The starting design is a 94-residue helical minibinder set against DNA-directed RNA polymerase subunit Rpo11 from Methanomicrobiales.

Target sequence: MIVKVLALEKDKVRLIIQGEGHTFMNALVEEILSDPDVDVARYTIEFQFSDPELLVTTKNKKNPLPIIRKACKRITGHCDEILKGIKKTKA

Starting design: GGDDEDDEEVEKDMKSMKSKKKKAVNEVLKKIEEVKKKDPKNSSKTIIDIVEDLLINVFNIDADFFKNVKSLDEMKEALDFLKELLELLAISLQ

In silico complex, binder last:
Amino acid sequence: MIVKVLALEKDKVRLIIQGEGHTFMNALVEEILSDPDVDVARYTIEFQFSDPELLVTTKNKKNPLPIIRKACKRITGHCDEILKGIKKTKA
Amino acid sequence: GGDDEDDEEVEKDMKSMKSKKKKAVNEVLKKIEEVKKKDPKNSSKTIIDIVEDLLINVFNIDADFFKNVKSLDEMKEALDFLKELLELLAISLQ
């Protein structure tokens, strides 16, 4: 994964996330949208093998980068809980 | 601020969406324990199905992500891979 910042403003970020596709981007965008400070969150892939472009805009000039990082942490946290539950059933 | 009621309602709706995911995870963890208790020898396929349904229907992960998952070890690898992608993205945004 390589992340390219196309635009960064006080309340807006555009990123290219190289090496990812619809599977990752769908889950990520839905989690970003759960934050009440988010105005717009979406991704586009122009062609099937093109890298996705993520757009995030915010309300009240909130920094979008911590919002994206927190969304990543929430999904990671849920993954950890499920992993622990699976390991308990094996152990 | 006496206008917290309207802000609380909007925040409560957002917390409800996040809480819905947390509640769904907790329900799946309980189901995993129940399935293991009922049939310890033949629980792996049922556990895989329950976890896949959670991730597809609640977390909006494409079913294609799990197309090669046929064992609990492969499910762990898929979850670890998803975590790694999210961690790399978070690091790249620092």

The binder's fourth helix lies along a largely nonpolar stretch of the target, from Ile86 to the strand residues Val3 and Leu15. Its second and third helices meet the target around His78, Glu81 and Ile82. Every structure and binding effect here is computed, not measured. Each candidate mutates the best design so far, which changes only when a mutation is kept.

## Leu89 to Lys

Is mutating the binder's Leu89 to Lys worth it? Probably not; binding is predicted to fall sharply. Leu89 nestles among the target's Met1, Val3, Ile17, Phe24, Leu28 and Cys72. With lysine, the binder cannot be placed reliably, plausibly because burying a charge in such a greasy pocket is costly.

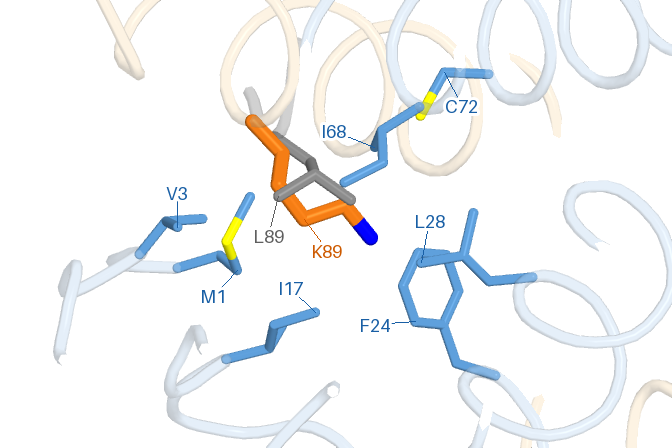
Leu89 to Lys, with the old side chain gray, the new one orange and target residues, including Val3, Phe24 and Cys72, blue. Each close-up shows one of several predicted models, with close polar atoms joined by dashes; the text counts only contacts that most of the models share.

## Met14 to His, Lys21 to Asn

Does changing Met14 to His and Lys21 to Asn improve binding? No, a regression is predicted. Lys21 forms salt bridges with the target's Glu30 and Glu31, whereas Asn21 rests against its His78. Position 14 trades faint contact with target Leu33 and Ser34 for packing against Pro36. The lost charge pairs are a likely cause, though neither mutation is tested alone.

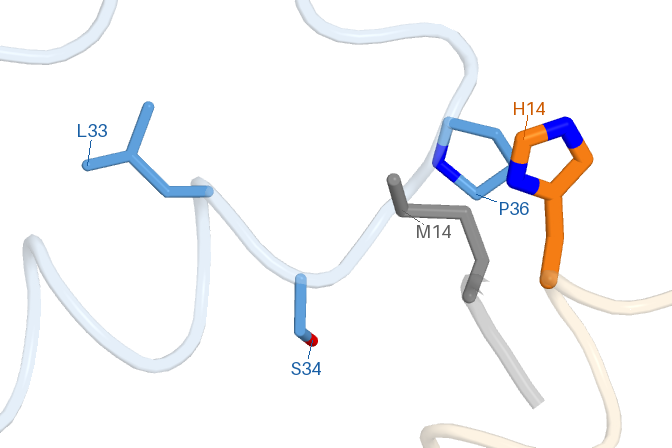
Met14 to His beside target Leu33, Ser34 and Pro36.

## Phe81 to Tyr

Relative to the best design so far, is the Phe81 to Tyr candidate a tighter or a looser binder? Tighter, by prediction, and the mutation is kept. Phe81, in the fourth helix, has no consistent partner, while tyrosine grazes the target's Glu20. Its hydroxyl may suit that acidic neighbor, but so light a contact explains little.

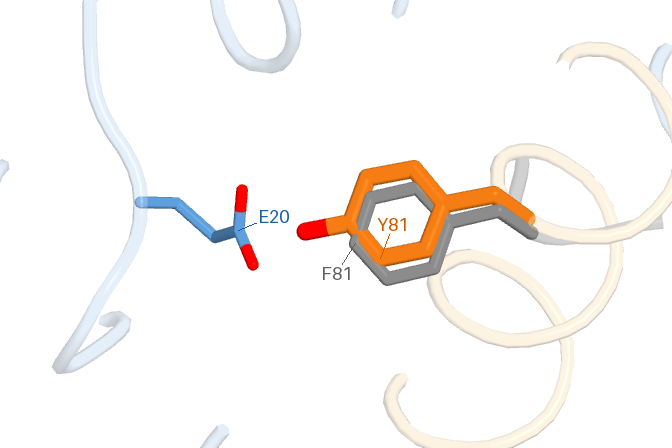
Phe81 to Tyr near target Glu20.

## Lys83 to Asn, Leu86 to Val

What impact do Lys83 to Asn and Leu86 to Val have on binding? A strongly negative one is predicted. At binder position 83, a salt bridge to target Asp80 becomes a hydrogen bond, and contact with Cys79 disappears. Valine keeps leucine's target neighbors, Phe24, Cys72 and Ile75, but may fill the space less well. Either mutation could be responsible, and new contacts elsewhere do not compensate.

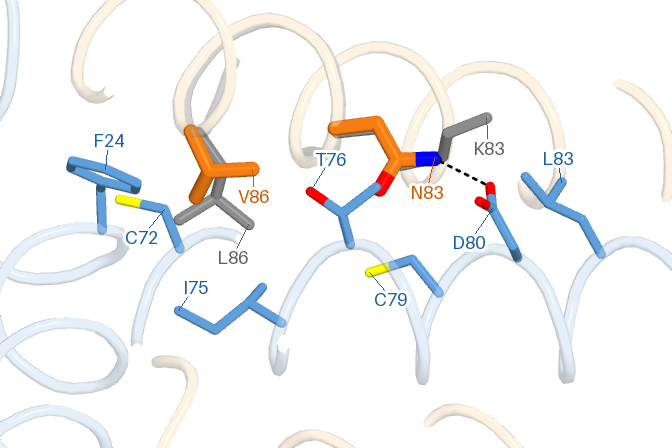
Lys83 to Asn and Leu86 to Val, with target residues including Phe24, Ile75 and Asp80.

## Asn60 to Gly

Is Asn60 to Gly worth making? Not for binding; essentially no change is expected. This binder loop residue stops leaning on the target's Glu30 and forms a backbone hydrogen bond to its Asn26, so the side chain appears dispensable.

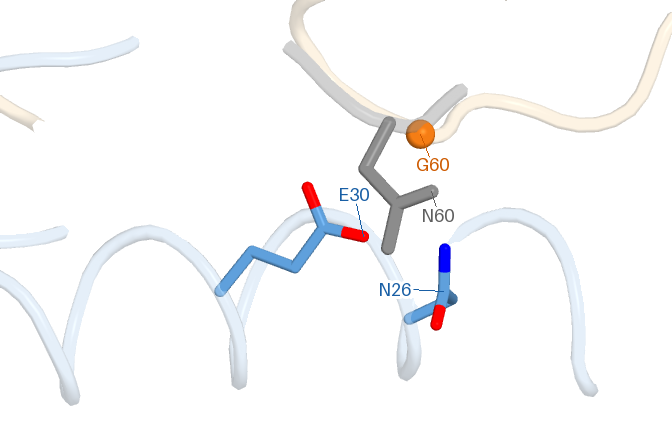
Asn60 to Gly with target Asn26 and Glu30.

## Asn60 to Met

Does Asn60 to Met represent an improvement? No; predicted binding is neither better nor worse. Methionine lies against the target's Glu30, as asparagine does, suggesting that this contact does not need a polar side chain.

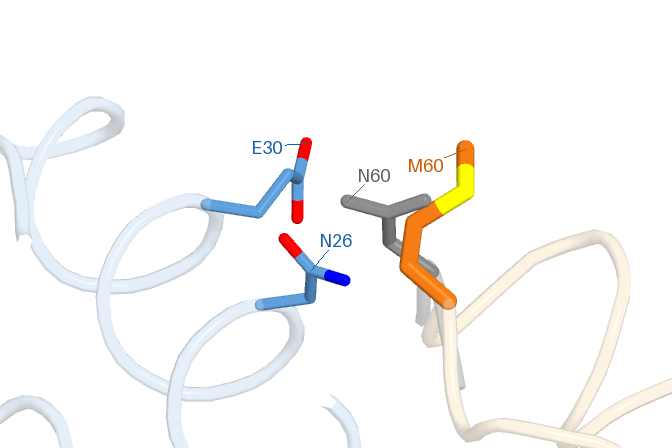
Asn60 to Met beside target Asn26 and Glu30.

## Leu29 to Tyr

Does the Leu29 to Tyr candidate bind more tightly or more loosely? Much more loosely, as modelled. Leu29, in the second helix, touches the target's Glu81. Tyrosine keeps that contact, hydrogen-bonds to the Glu81 backbone and reaches Gly85. Other contacts rearrange, with binder Lys18 leaving target Ser34 and Arg74, so the bulky ring may shift how the binder sits.

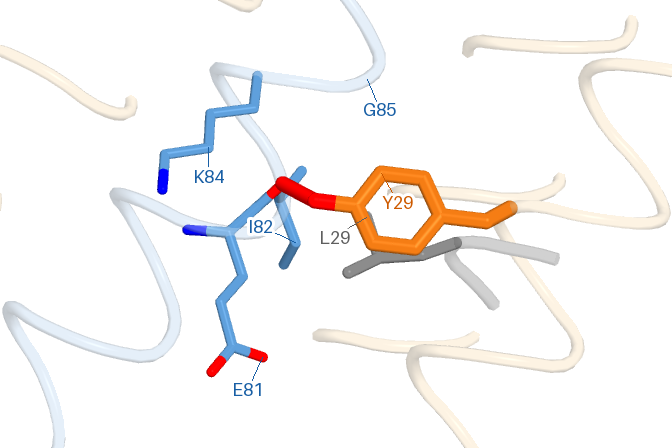
Leu29 to Tyr with target Glu81, Ile82, Lys84 and Gly85.

## Leu55 to Ile

How would you describe the impact of Leu55 to Ile on binding? Negative, according to the prediction. Both side chains only brush the target's Ile82 from the third helix. Binder Leu79 loses target Cys79, while binder Ile61 gains target Ala27. Isoleucine's branch near the backbone may disturb helix packing, but the direct contact offers no explanation.

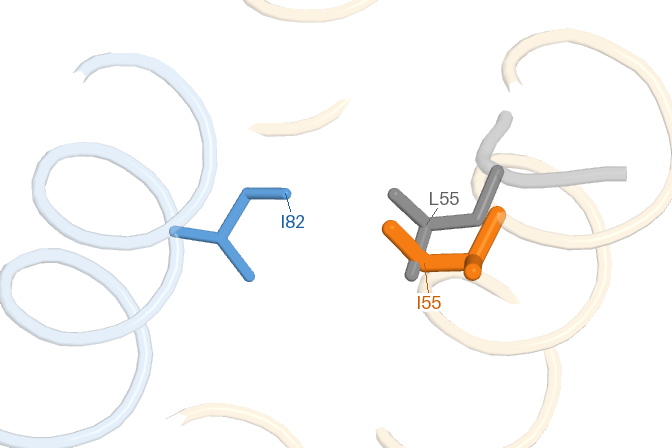
Leu55 to Ile near target Ile82.

## Leu29 to Lys

Would Leu29 to Lys be worthwhile? Not for binding, which is expected to stay about the same. Lysine remains against the target's Glu81 and adds a salt bridge to it, while binder Val25 loses touch with that residue. Water may compete for the charges enough to cancel any benefit.

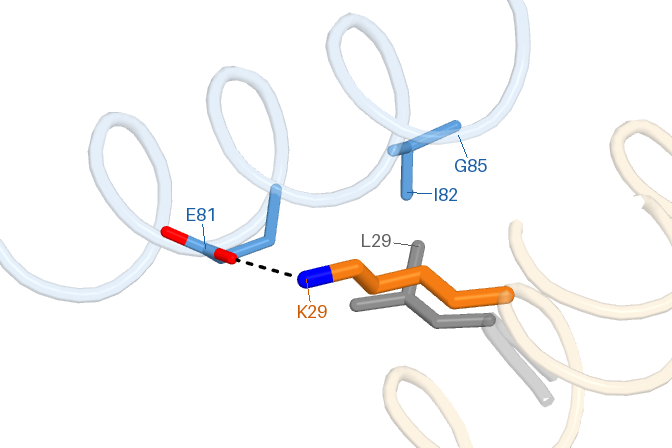
Leu29 to Lys with target Glu81, Ile82 and Gly85.

## Ser92 to Ile

Is Ser92 to Ile an improvement in binding? No, it is a predicted step back. Either residue meets the target's Val3, but with isoleucine, binder Leu89 loses target Val3 and Leu28, among other shifts along the fourth helix. The larger side chain may keep Leu89 from settling into its pocket.

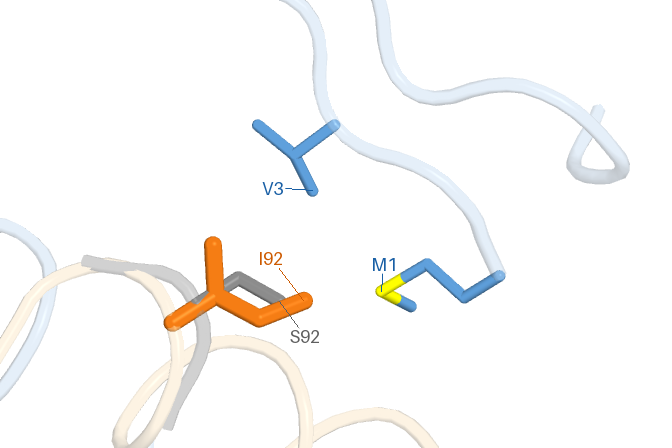
Ser92 to Ile beside target Met1 and Val3.

## Val58 to Asn, Lys76 to Arg

With Val58 to Asn and Lys76 to Arg, is binding tighter or looser? Tighter, as computed, and both mutations carry forward. Asn58 skims the target's Glu30, where valine has no lasting contact. Arg76 retains target Leu83 and Ile86 but no longer touches Lys87 or sits near the like charge of Lys90. Binder Glu33 also gains a salt bridge to target Lys88. Better charge placement may help, though neither mutation can be credited alone.

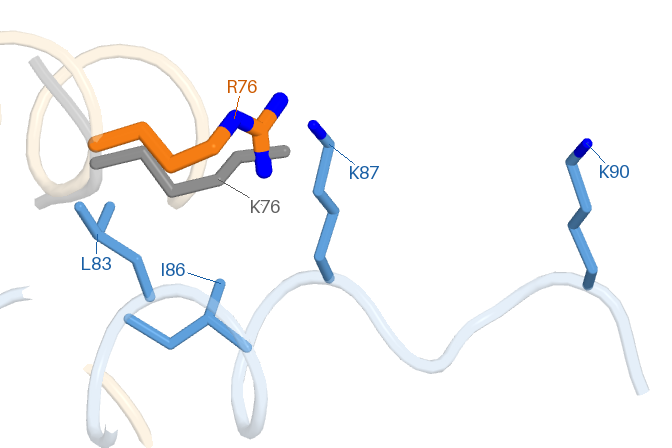
Lys76 to Arg with target Leu83, Ile86, Lys87 and Lys90.

## Gln94 to Arg

How does Gln94 to Arg affect binding? The predicted effect is negative. The binder's last residue goes from glancing contact with target Arg69 to a backbone hydrogen bond with it. Bringing two positive side chains together may cost more than that bond returns.

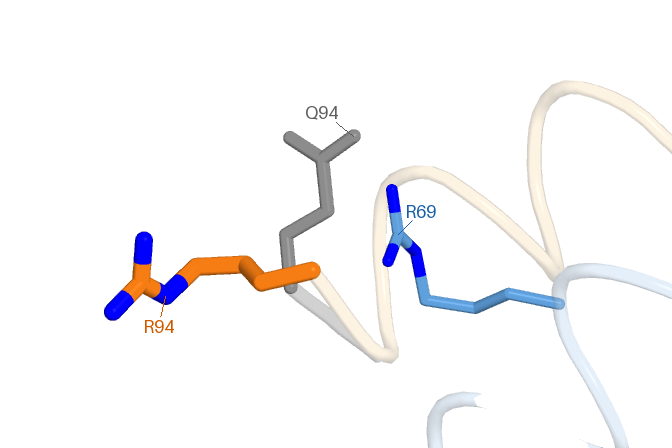
Gln94 to Arg beside target Arg69.

## Leu93 to Tyr

Is it worth changing Leu93 to Tyr? Probably not; a large drop in binding is predicted. Leucine fits against the target's Leu15, Ile68 and Arg69. Tyrosine keeps Ile68 and hydrogen-bonds to the target backbone at Leu65 and Arg69, but loses Leu15. The ring seems too large for the recess that leucine occupies.

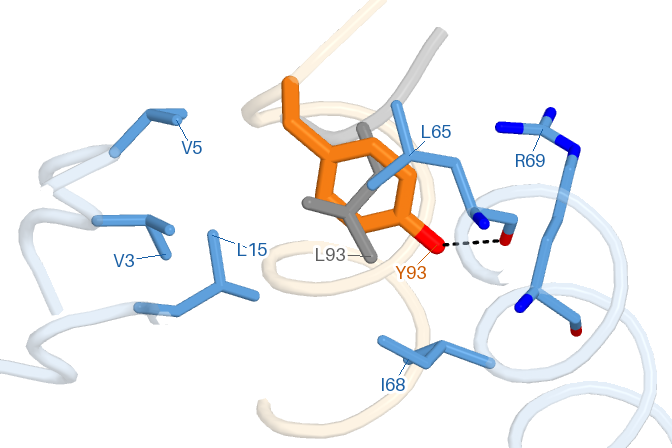
Leu93 to Tyr with target residues including Leu15, Leu65, Ile68 and Arg69.

## Asn60 to Gly, Tyr81 to Met

Do Asn60 to Gly and Tyr81 to Met together improve binding? No, modelled binding worsens. Gly60 again bonds through the backbone to target Asn26, Met81 gives up the light touch on target Glu20, and binder Lys21 loses its bridge to target Glu30. Since the glycine alone is neutral in an earlier candidate, losing tyrosine is the likelier cause.

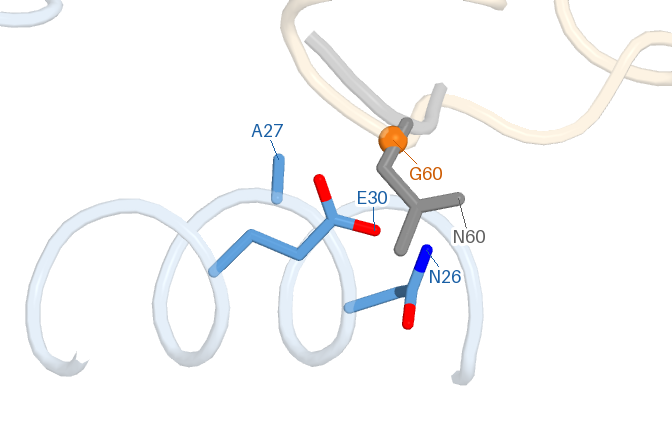
Asn60 to Gly with target Asn26, Ala27 and Glu30.

## Glu11 to Asp, Leu79 to Ile

Is the candidate with Glu11 to Asp and Leu79 to Ile tighter or looser? Neither; predicted affinity roughly matches the best design so far. Asp11, in the first helix, picks up the target's Pro36. Ile79 holds target Cys79 and Leu83 but lets go of Ile82. Both conservative swaps may be harmless, or their effects may cancel.

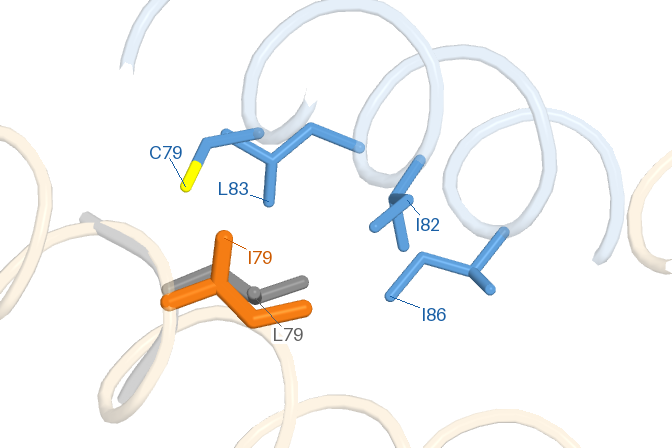
Leu79 to Ile among target Cys79, Ile82, Leu83 and Ile86.

## Lys22 to Tyr

What is the impact of Lys22 to Tyr on binding? Positive, by prediction, and the mutation is kept. In the best design so far, Lys22 only grazes the target's His78, and tyrosine does the same. Elsewhere, binder Asp7 and Glu9 gain salt bridges to target Lys73 and Lys70, respectively, and binder Lys18 moves away from the like charge of target Arg74. The benefit may therefore come indirectly, from a resettled first helix.

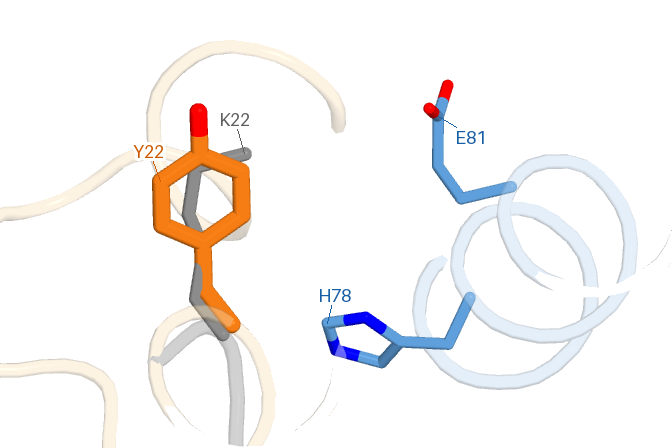
Lys22 to Tyr near target His78 and Glu81.

## The overall result

Which design comes out best? It combines Lys22 to Tyr, Val58 to Asn, Lys76 to Arg and Phe81 to Tyr. It is predicted to bind far better than the start, with a confidently modelled interface.

Final design: GGDDEDDEEVEKDMKSMKSKKYKAVNEVLKKIEEVKKKDPKNSSKTIIDIVEDLLINNFNIDADFFKNVKSLDEMREALDYLKELLELLAISLQ

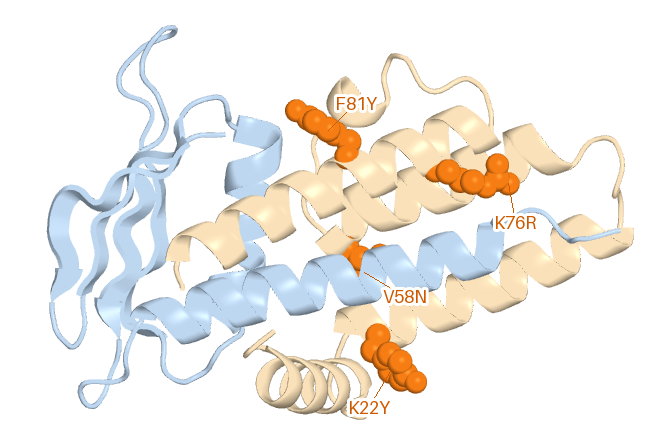
The whole final complex, with the target pale blue, the binder pale orange and the side chains that differ from the start as orange spheres.

## What the target wants

What should a binder offer this target? The predictions favor a fourth helix that presents leucines to the nonpolar surface: Leu86 and Leu89 around target Phe24 and Cys72, and Leu93 against target Leu15 and Ile68. Beside them, small Ser92 fares better than isoleucine. Binder position 79 appears to accept leucine or isoleucine.

Around that core, the favored designs pair opposite charges: binder Lys21 with target Glu30 and Glu31, binder Lys83 with target Asp80, and the acidic first helix with target Arg69, Lys70 and Lys73. Tyrosine is preferred at binder positions 22 and 81 despite little direct contact, and Asn58 and Arg76 are favored as a pair. Loop position 60 is tolerant.

The predictions argue against a lysine buried at binder position 89, a bulky ring at 29 or 93, isoleucine at 55 and arginine at 94. An added hydrogen bond or salt bridge does not by itself ensure a predicted gain, and preserving the fit of the nonpolar core appears to matter more.